User: How does this starting nanobody sit on its target, a Cupin type-1 domain-containing protein from Dikarya?

Target: MVETYNIGSRSECERLVKSWGFKHVFTWADGSNAYYPPHTHGGLTTHLIRRGTMTIAYPDDNAKSTSRDIKETFGVGARVDVPAGKRHEVWIGDEGCEYVIGE

Starting design: AVQLQASGGGFVQPGGSLRLSCAASGFLIRDYAIGWFRQAPGKEREFVSAIIVFHDRTYYADSVKGRFTISRDNSKNTVYLQMNSLRAEDTATYYCAATEETEVRRQEKYDYWGQGTQVTVSS

Predicted starting complex, target first:
Amino acid sequence: MVETYNIGSRSECERLVKSWGFKHVFTWADGSNAYYPPHTHGGLTTHLIRRGTMTIAYPDDNAKSTSRDIKETFGVGARVDVPAGKRHEVWIGDEGCEYVIGE
Amino acid sequence: AVQLQASGGGFVQPGGSLRLSCAASGFLIRDYAIGWFRQAPGKEREFVSAIIVFHDRTYYADSVKGRFTISRDNSKNTVYLQMNSLRAEDTATYYCAATEETEVRRQEKYDYWGQGTQVTVSS
């Protein structure tokens, strides 16, 4: 279950992410269909989506089953958290995606 | 104040190597994409390489792929360009720049630019 937040200005969204306890907060904008192959971050990261869509997969969760493709698409107002050290793969939607990152 | 400082240029023989540095102050490179561009006399500035630091995603112009490697050291707030197998055609002034956008190959998307460092490849 994904909570959806009301999206205000960039500054309001950055303040919201800071209020969740993240110390480094910034906004990033991806163009249409940007792609990030599997990668990791050193700490917990969050993404608050302000515009567009983002699809995420966790390749290491595909243990021994080749029939499972676990991807989830998130839109405006979604908070997407990635645990420290967890490999994740990201596809940006056709309209691009703007999101506030917290770490 | 936001600053980028490119350094490490010099004179080198064909086939040689150089390592350029782009040191940032006034902002954290981990929140940006950092790109290298170059301009030879009488030519347009062209894309060389970039890294989206937070996502650890690297990009290269076809002419340098396999010879140049971009990297970063977040603790020094610095991006590096390791240039191997240098050719006369690599002679140019090299600039580093920063953007908050994924379109890392397009120089008009970069908001902050460093001063250039000269790379000369000649026998």
């Amino acid at each position: 279950m994904v909570e959806t937040y009301n999206i205000g200005s960039r500054s309001e969204c950055e303040r919201l992410v800071k209020s969740w306890g993240f110390k480094h907060v910034f906004t990033w904008a991806d163009g249409s269909n940007a792609y990030y192959p599997p990668h990791t971050h050193g700490g917990l990261t969050t993404h608050l989506i302000r515009r567009g869509t983002m699809t995420i997969a966790y390749p290491d969760d595909n243990a021994k089953s080749t029939s499972r493709d676990i991807k989830e698409t998130f839109g405006v107002g979604a908070r997407v958290d990635v645990p420290a050290g967890k490999r994740h793969e990201v596809w940006i939607g056709d309209e691009g995606c703007e999101y506030v990152i917290g770490e | 104040a936001v600053q980028l400082q490119a350094s490490g240029g010099g004179f080198v023989q064909p086939g040689g190597s150089l390592r350029l540095s782009c040191a940032a102050s006034g902002f954290l490179i981990r929140d940006y994409a950092i790109g290298w561009f170059r301009q030879a006399p009488g030519k347009e500035r062209e894309f060389v390489s970039a890294i989206i630091v937070f996502h650890d995603r690297t990009y290269y112009a076809d002419s340098v792929k396999g010879r140049f490697t971009i990297s970063r050291d977040n603790s020094k707030n610095t991006v590096y360009l390791q240039m191997n197998s240098l050719r006369a055609e690599d002679t140019a002034t090299y600039y580093c720049a920063a953007t908050e956008e994924t379109e890392v190959r397009r120089q008009e998307k970069y908001d902050y630019w460093g001063q250039g460092t000269q790379v000369t490849v000649s026998s």

Expert: It has no reliable pose. All structures and binding effects here are predicted, not measured. Numbering runs sequentially along each chain, without an antibody scheme, and every swap is in the binder.

User: What does Ala33→Phe in CDR1 do?

Expert: It ranks lower than the start, which remains the parent sequence. Neither docks convincingly, so contacts cannot explain why.

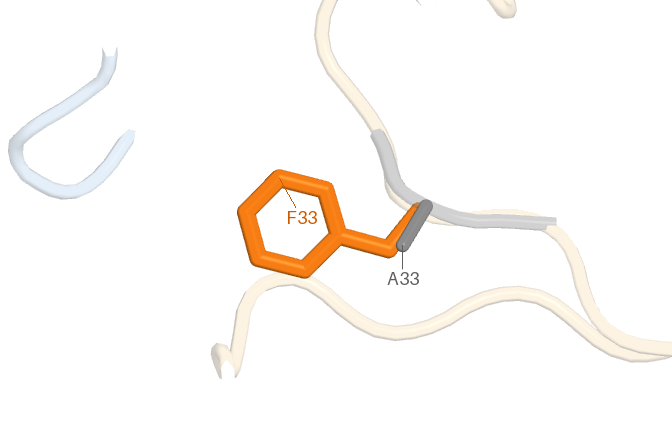
Ala33→Phe is overlaid on the new pose, old side chain gray and new orange, with no target residue (otherwise blue) near enough to draw. Each close-up shows one of several predicted models, with close polar atoms joined by dashes; the description keeps to bonds found in a majority of the models.

User: And Tyr32→Pro next door?

Expert: This is also expected to be a weaker binder and is dropped. Proline restricts the backbone, but without a settled pose the cause is unclear.

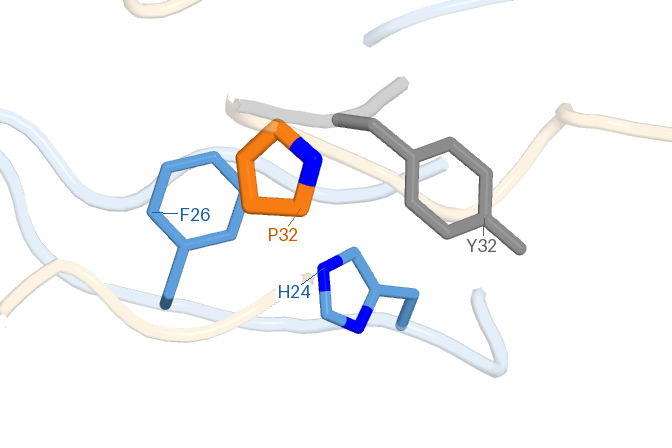
Tyr32→Pro is overlaid on the new pose beside target His24 and Phe26.

User: What about Thr102→Asn in CDR3?

Expert: It ranks higher and becomes the parent sequence. A credible pose appears, with Asn102 against target Trp28 and Asp30, pairing backbones with Ala29 and hydrogen-bonding to the Gly31 backbone. A short polar side chain may help fasten the loop along this strand.

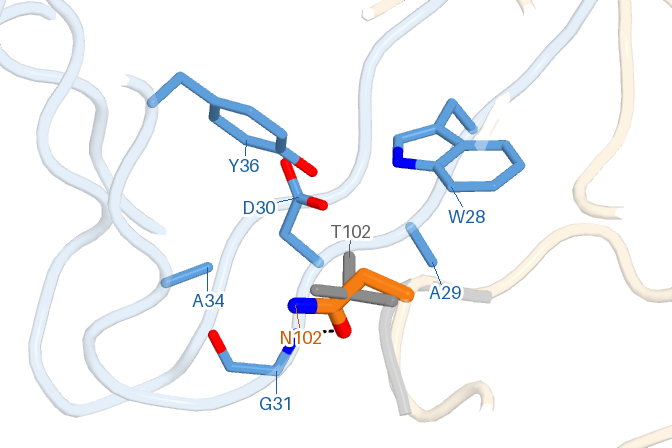
Thr102→Asn is shown with target Trp28, Ala29, Asp30 and Gly31.

User: How does Asp31→Asn in CDR1 fare?

Expert: It ranks about the same, so Asp31 stays. Asparagine still touches target Phe26 but loses the packing and hydrogen bond with His24. Removing a negative charge near target Glu103 may offset that loss.

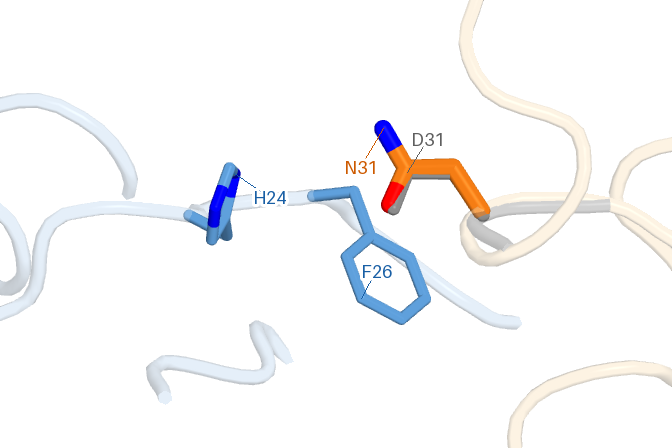
Asp31→Asn appears beside target His24 and Phe26.

User: And Arg30→Tyr in the same loop?

Expert: A stronger binder is expected, and the swap is kept. Arginine touches and hydrogen-bonds to target His24, whereas tyrosine lies against target His24, Phe26 and Glu103, hydrogen-bonding to the glutamate. Its ring plausibly suits this partly aromatic patch. Elsewhere, binder His55 gains target Tyr99, binder Phe54 leaves target Glu103, and CDR3 loses two backbone bonds to target Ala29.

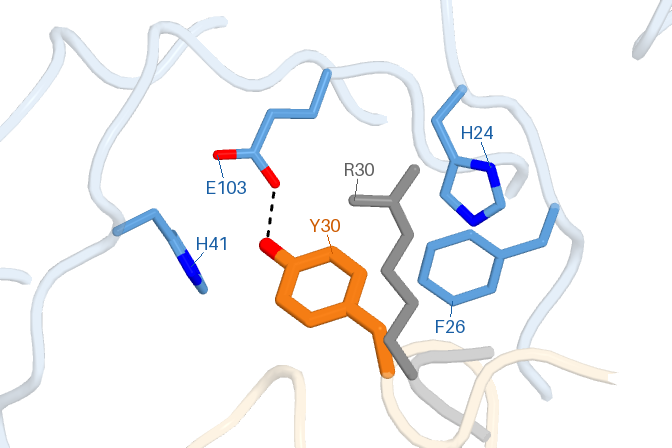
Arg30→Tyr is shown with target His24, Phe26, His41 and Glu103.

User: What follows from Leu28→Thr, also in CDR1?

Expert: This step ranks higher and carries forward. Leucine rests on target His24, which threonine only grazes, so the benefit may lie elsewhere. Binder Phe54 and Asn102 gain packing against target Trp28, and binder Glu100 regains its backbone bond to target Ala29. Meanwhile Phe54 leaves target His41 and Thr45, and binder His55 loses a hydrogen bond to target Tyr99.

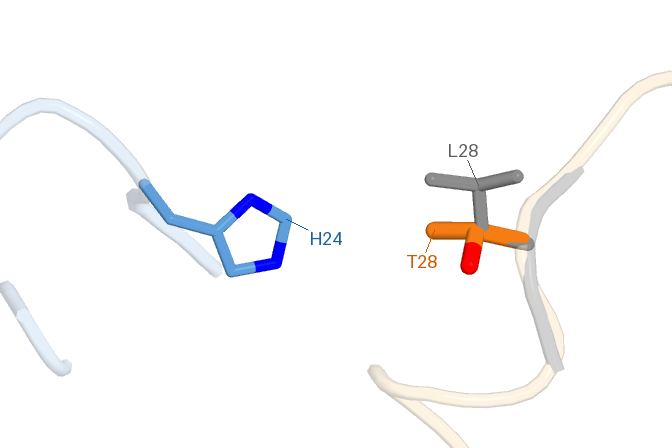
Leu28→Thr is overlaid on the new pose near target His24.

User: What about the binder's Glu103→His in CDR3?

Expert: It ranks lower, so glutamate stays. Histidine scarcely reaches target Gly31, where glutamate nestles, and CDR3 loses hydrogen bonds to the target backbone at Ala29 and Gly31. New contacts from binder His55 and Arg57 apparently fail to compensate.

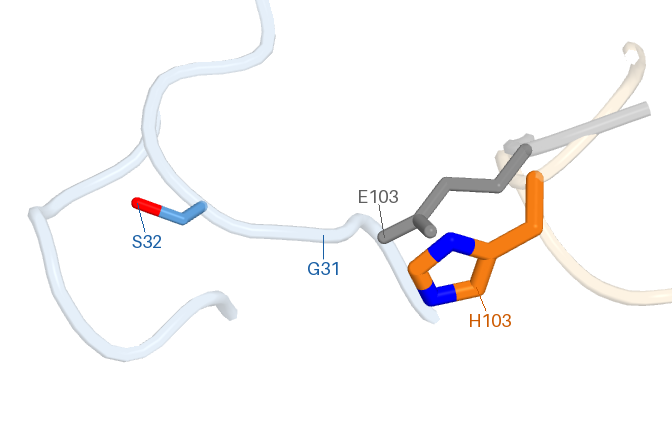
Binder Glu103→His appears with target Gly31 and Ser32.

User: And Glu100→Met together with Asn102→Arg?

Expert: The pair is expected to be a far weaker binder and is discarded. In the parent sequence, Glu100 forms a salt bridge with target Arg10, and both residues bond to the target's backbone. The variant has no dependable pose, and neither swap can be blamed alone.

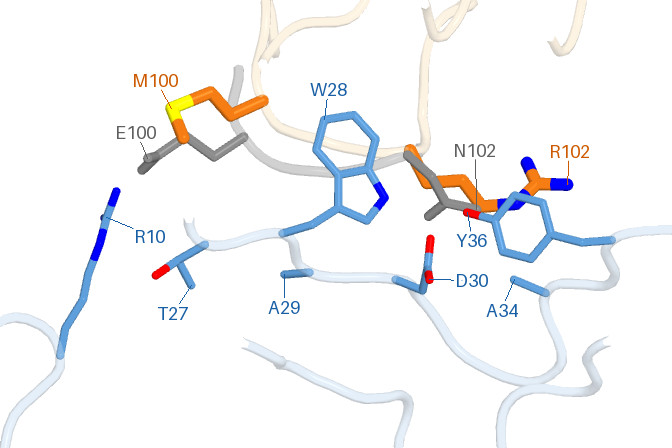
Glu100→Met and Asn102→Arg are shown with target Arg10, Trp28, Ala29 and Asp30.

User: What does Ile52→Leu in CDR2 do?

Expert: It ranks far lower, and Ile52 stays. Leucine retains contact with target Trp28 and adds Tyr36, but binder Phe54 loses target Trp28 and binder Glu103 loses target Gly31. The different branching may unsettle the surrounding fit.

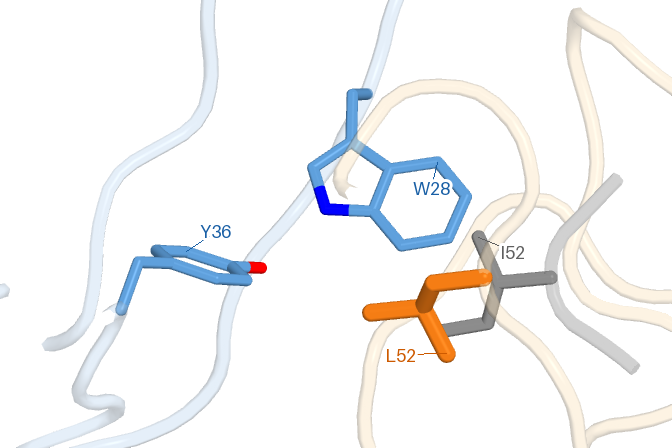
Ile52→Leu appears beside target Trp28 and Tyr36.

User: How does Ala33→Phe fare in the current parent sequence?

Expert: A much weaker binder is expected, so alanine remains. Ala33 just brushes target Trp28, and with phenylalanine the pose becomes uncertain. There is probably too little room for a ring.

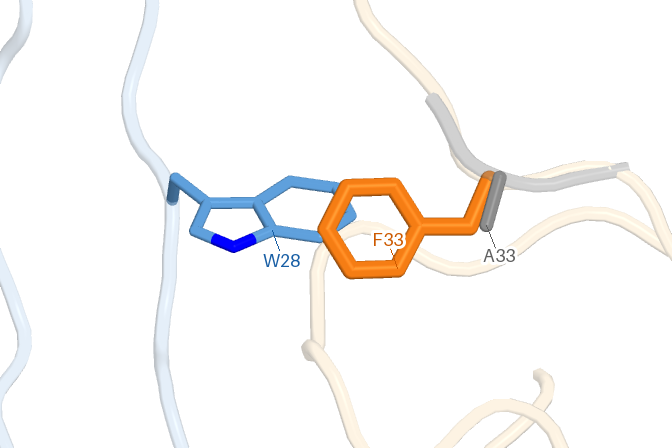
Ala33→Phe is overlaid on the earlier pose beside target Trp28.

User: What about Glu100→Gln with Asn102→Asp?

Expert: Together they rank higher, and both are kept. Gln100 trades the salt bridge with target Arg10 for a hydrogen bond and adds packing against Trp28, retaining the Ala29 backbone bond. Asp102 preserves asparagine's contacts despite the like charge of target Asp30 nearby. The added packing may help, but this step isolates neither swap.

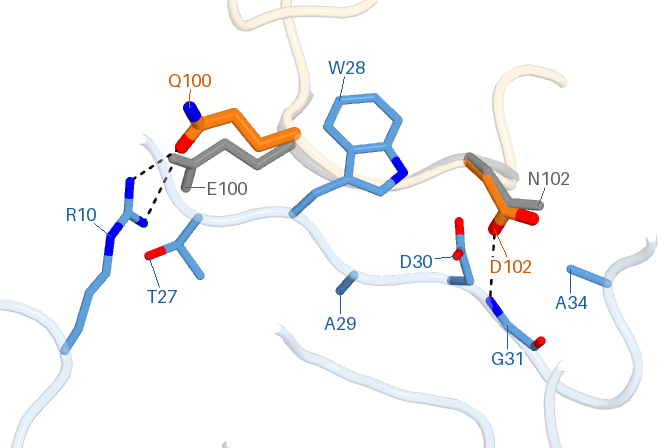
Glu100→Gln and Asn102→Asp are shown with target Arg10, Trp28, Ala29, Asp30 and Gly31.

User: And Phe54→Ile in CDR2?

Expert: That ranks lower and is dropped. Phenylalanine spans target Phe26, Trp28 and Ile101, while isoleucine reaches only Phe26, suggesting it is too small for this hydrophobic patch. Binder Tyr30 also loses target Phe26, and binder Asp102 loses target Trp28.

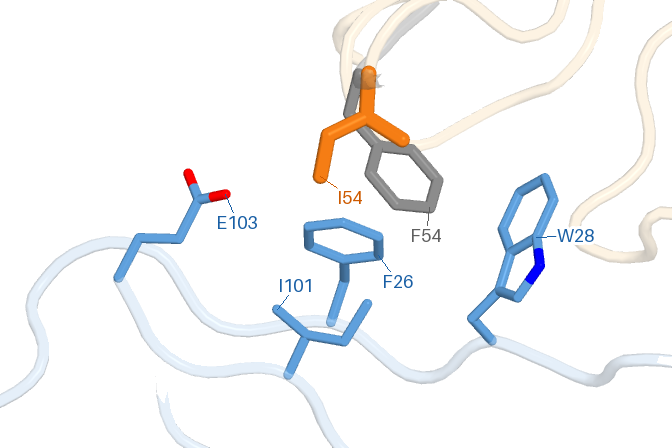
Phe54→Ile appears with target Phe26, Trp28, Ile101 and Glu103.

User: What about Phe54→Trp with the binder's Glu103→Val?

Expert: This is expected to be a weaker binder, so neither is kept. Tryptophan covers the same three target residues as phenylalanine, while valine only skims target Gly31. That looser contact could matter, but so could the larger ring.

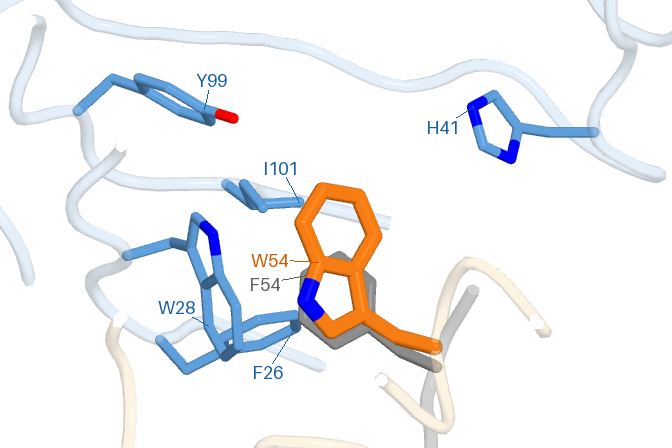
Phe54→Trp is shown with target Phe26, Trp28 and Ile101.

User: What does Asp31→Asn do in this parent sequence?

Expert: Here it ranks lower, and Asp31 stays. Again asparagine keeps target Phe26 but loses the packing and hydrogen bond with His24. Aspartate is no longer close to target Glu103, so there may be no repulsion to relieve in exchange.

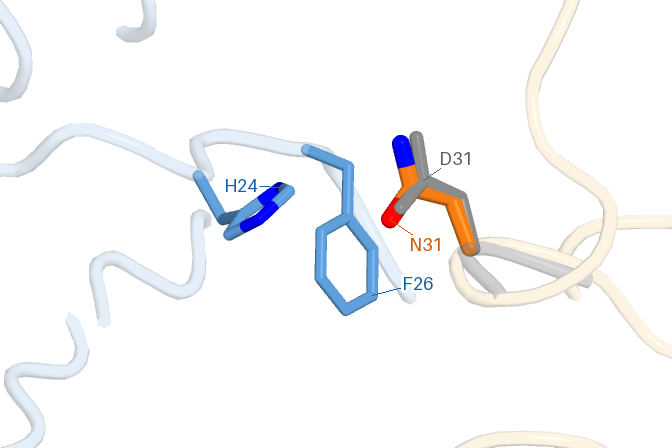
Asp31→Asn is drawn beside target His24 and Phe26.

User: And Asp31→Ile combined with Gln100→Trp?

Expert: The combination ranks far lower and is set aside. Ile31 keeps only target Phe26, and both it and binder Tyr30 lose target His24. Trp100 keeps the backbone bond and spreads over target Thr27, Trp28, Ala29 and Glu98, but gives up the hydrogen bond to Arg10. Lost polar contacts may outweigh the added packing, though each swap's share is unknown.

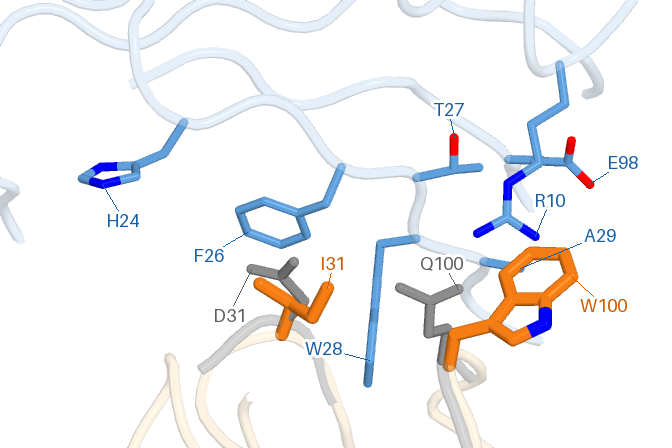
Asp31→Ile and Gln100→Trp appear with target Arg10, His24, Phe26 and Trp28.

User: What does Tyr30→Leu do?

Expert: It is expected to be a far weaker binder, so Tyr30 stays. Leucine makes no lasting target contact, forfeiting tyrosine's hold on target His24, Phe26 and Glu103. It lacks the hydroxyl and probably the reach.

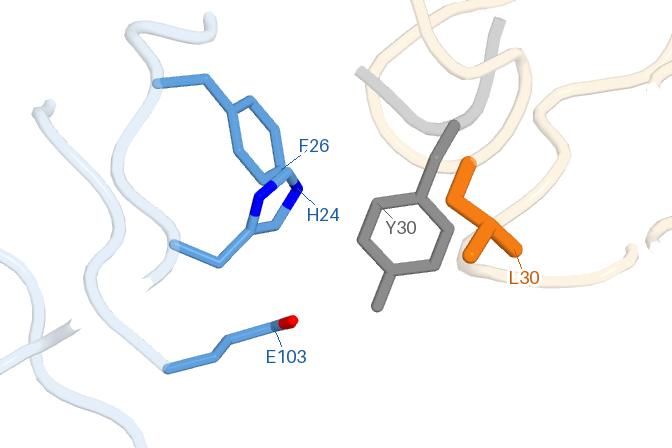
Tyr30→Leu is shown with target His24, Phe26 and Glu103.

User: Which design ranks highest overall?

Expert: The one carrying Leu28→Thr, Arg30→Tyr, Glu100→Gln and Thr102→Asp, by way of asparagine. It ranks far higher than the start and has a confidently predicted interface.

Final design: AVQLQASGGGFVQPGGSLRLSCAASGFTIYDYAIGWFRQAPGKEREFVSAIIVFHDRTYYADSVKGRFTISRDNSKNTVYLQMNSLRAEDTATYYCAATQEDEVRRQEKYDYWGQGTQVTVSS

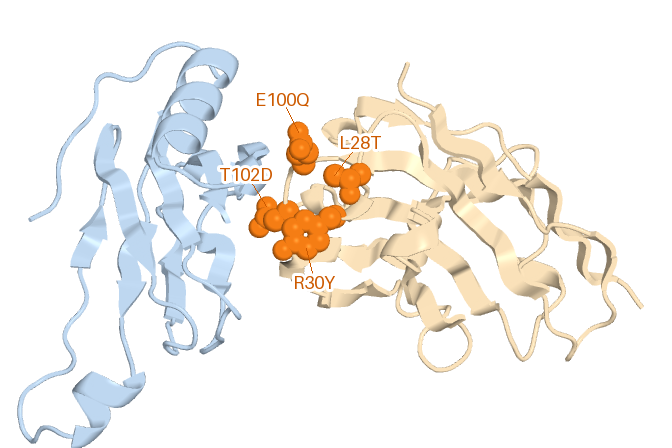
The whole complex shows the target in pale blue and the binder in pale orange, with side chains that differ from the start as orange spheres.

User: What does this target want from a binder?

Expert: The predictions favor aromatic packing on the target's strands, flanked by hydrogen bonds. In CDR1, that means Tyr30 reaching target His24, Phe26 and Glu103, Asp31 bonding to target His24, threonine over leucine at 28, and a small residue at 33. In CDR2, it means branched Ile52 against target Trp28 and the ring of Phe54 across target Phe26, Trp28 and Ile101. Binder His55 and Arg57 touch target Tyr36, but their alternatives are untested.

In CDR3, they favor polar Gln100 and short Asp102 together, both paired with the backbone of target Ala29, and binder Glu103 against target Gly31. They disfavor leucine at binder positions 30 or 52, isoleucine at 54, a ring at 33, and swaps that sacrifice the hydrogen bonds to target His24 or the target's backbone without a compensating gain.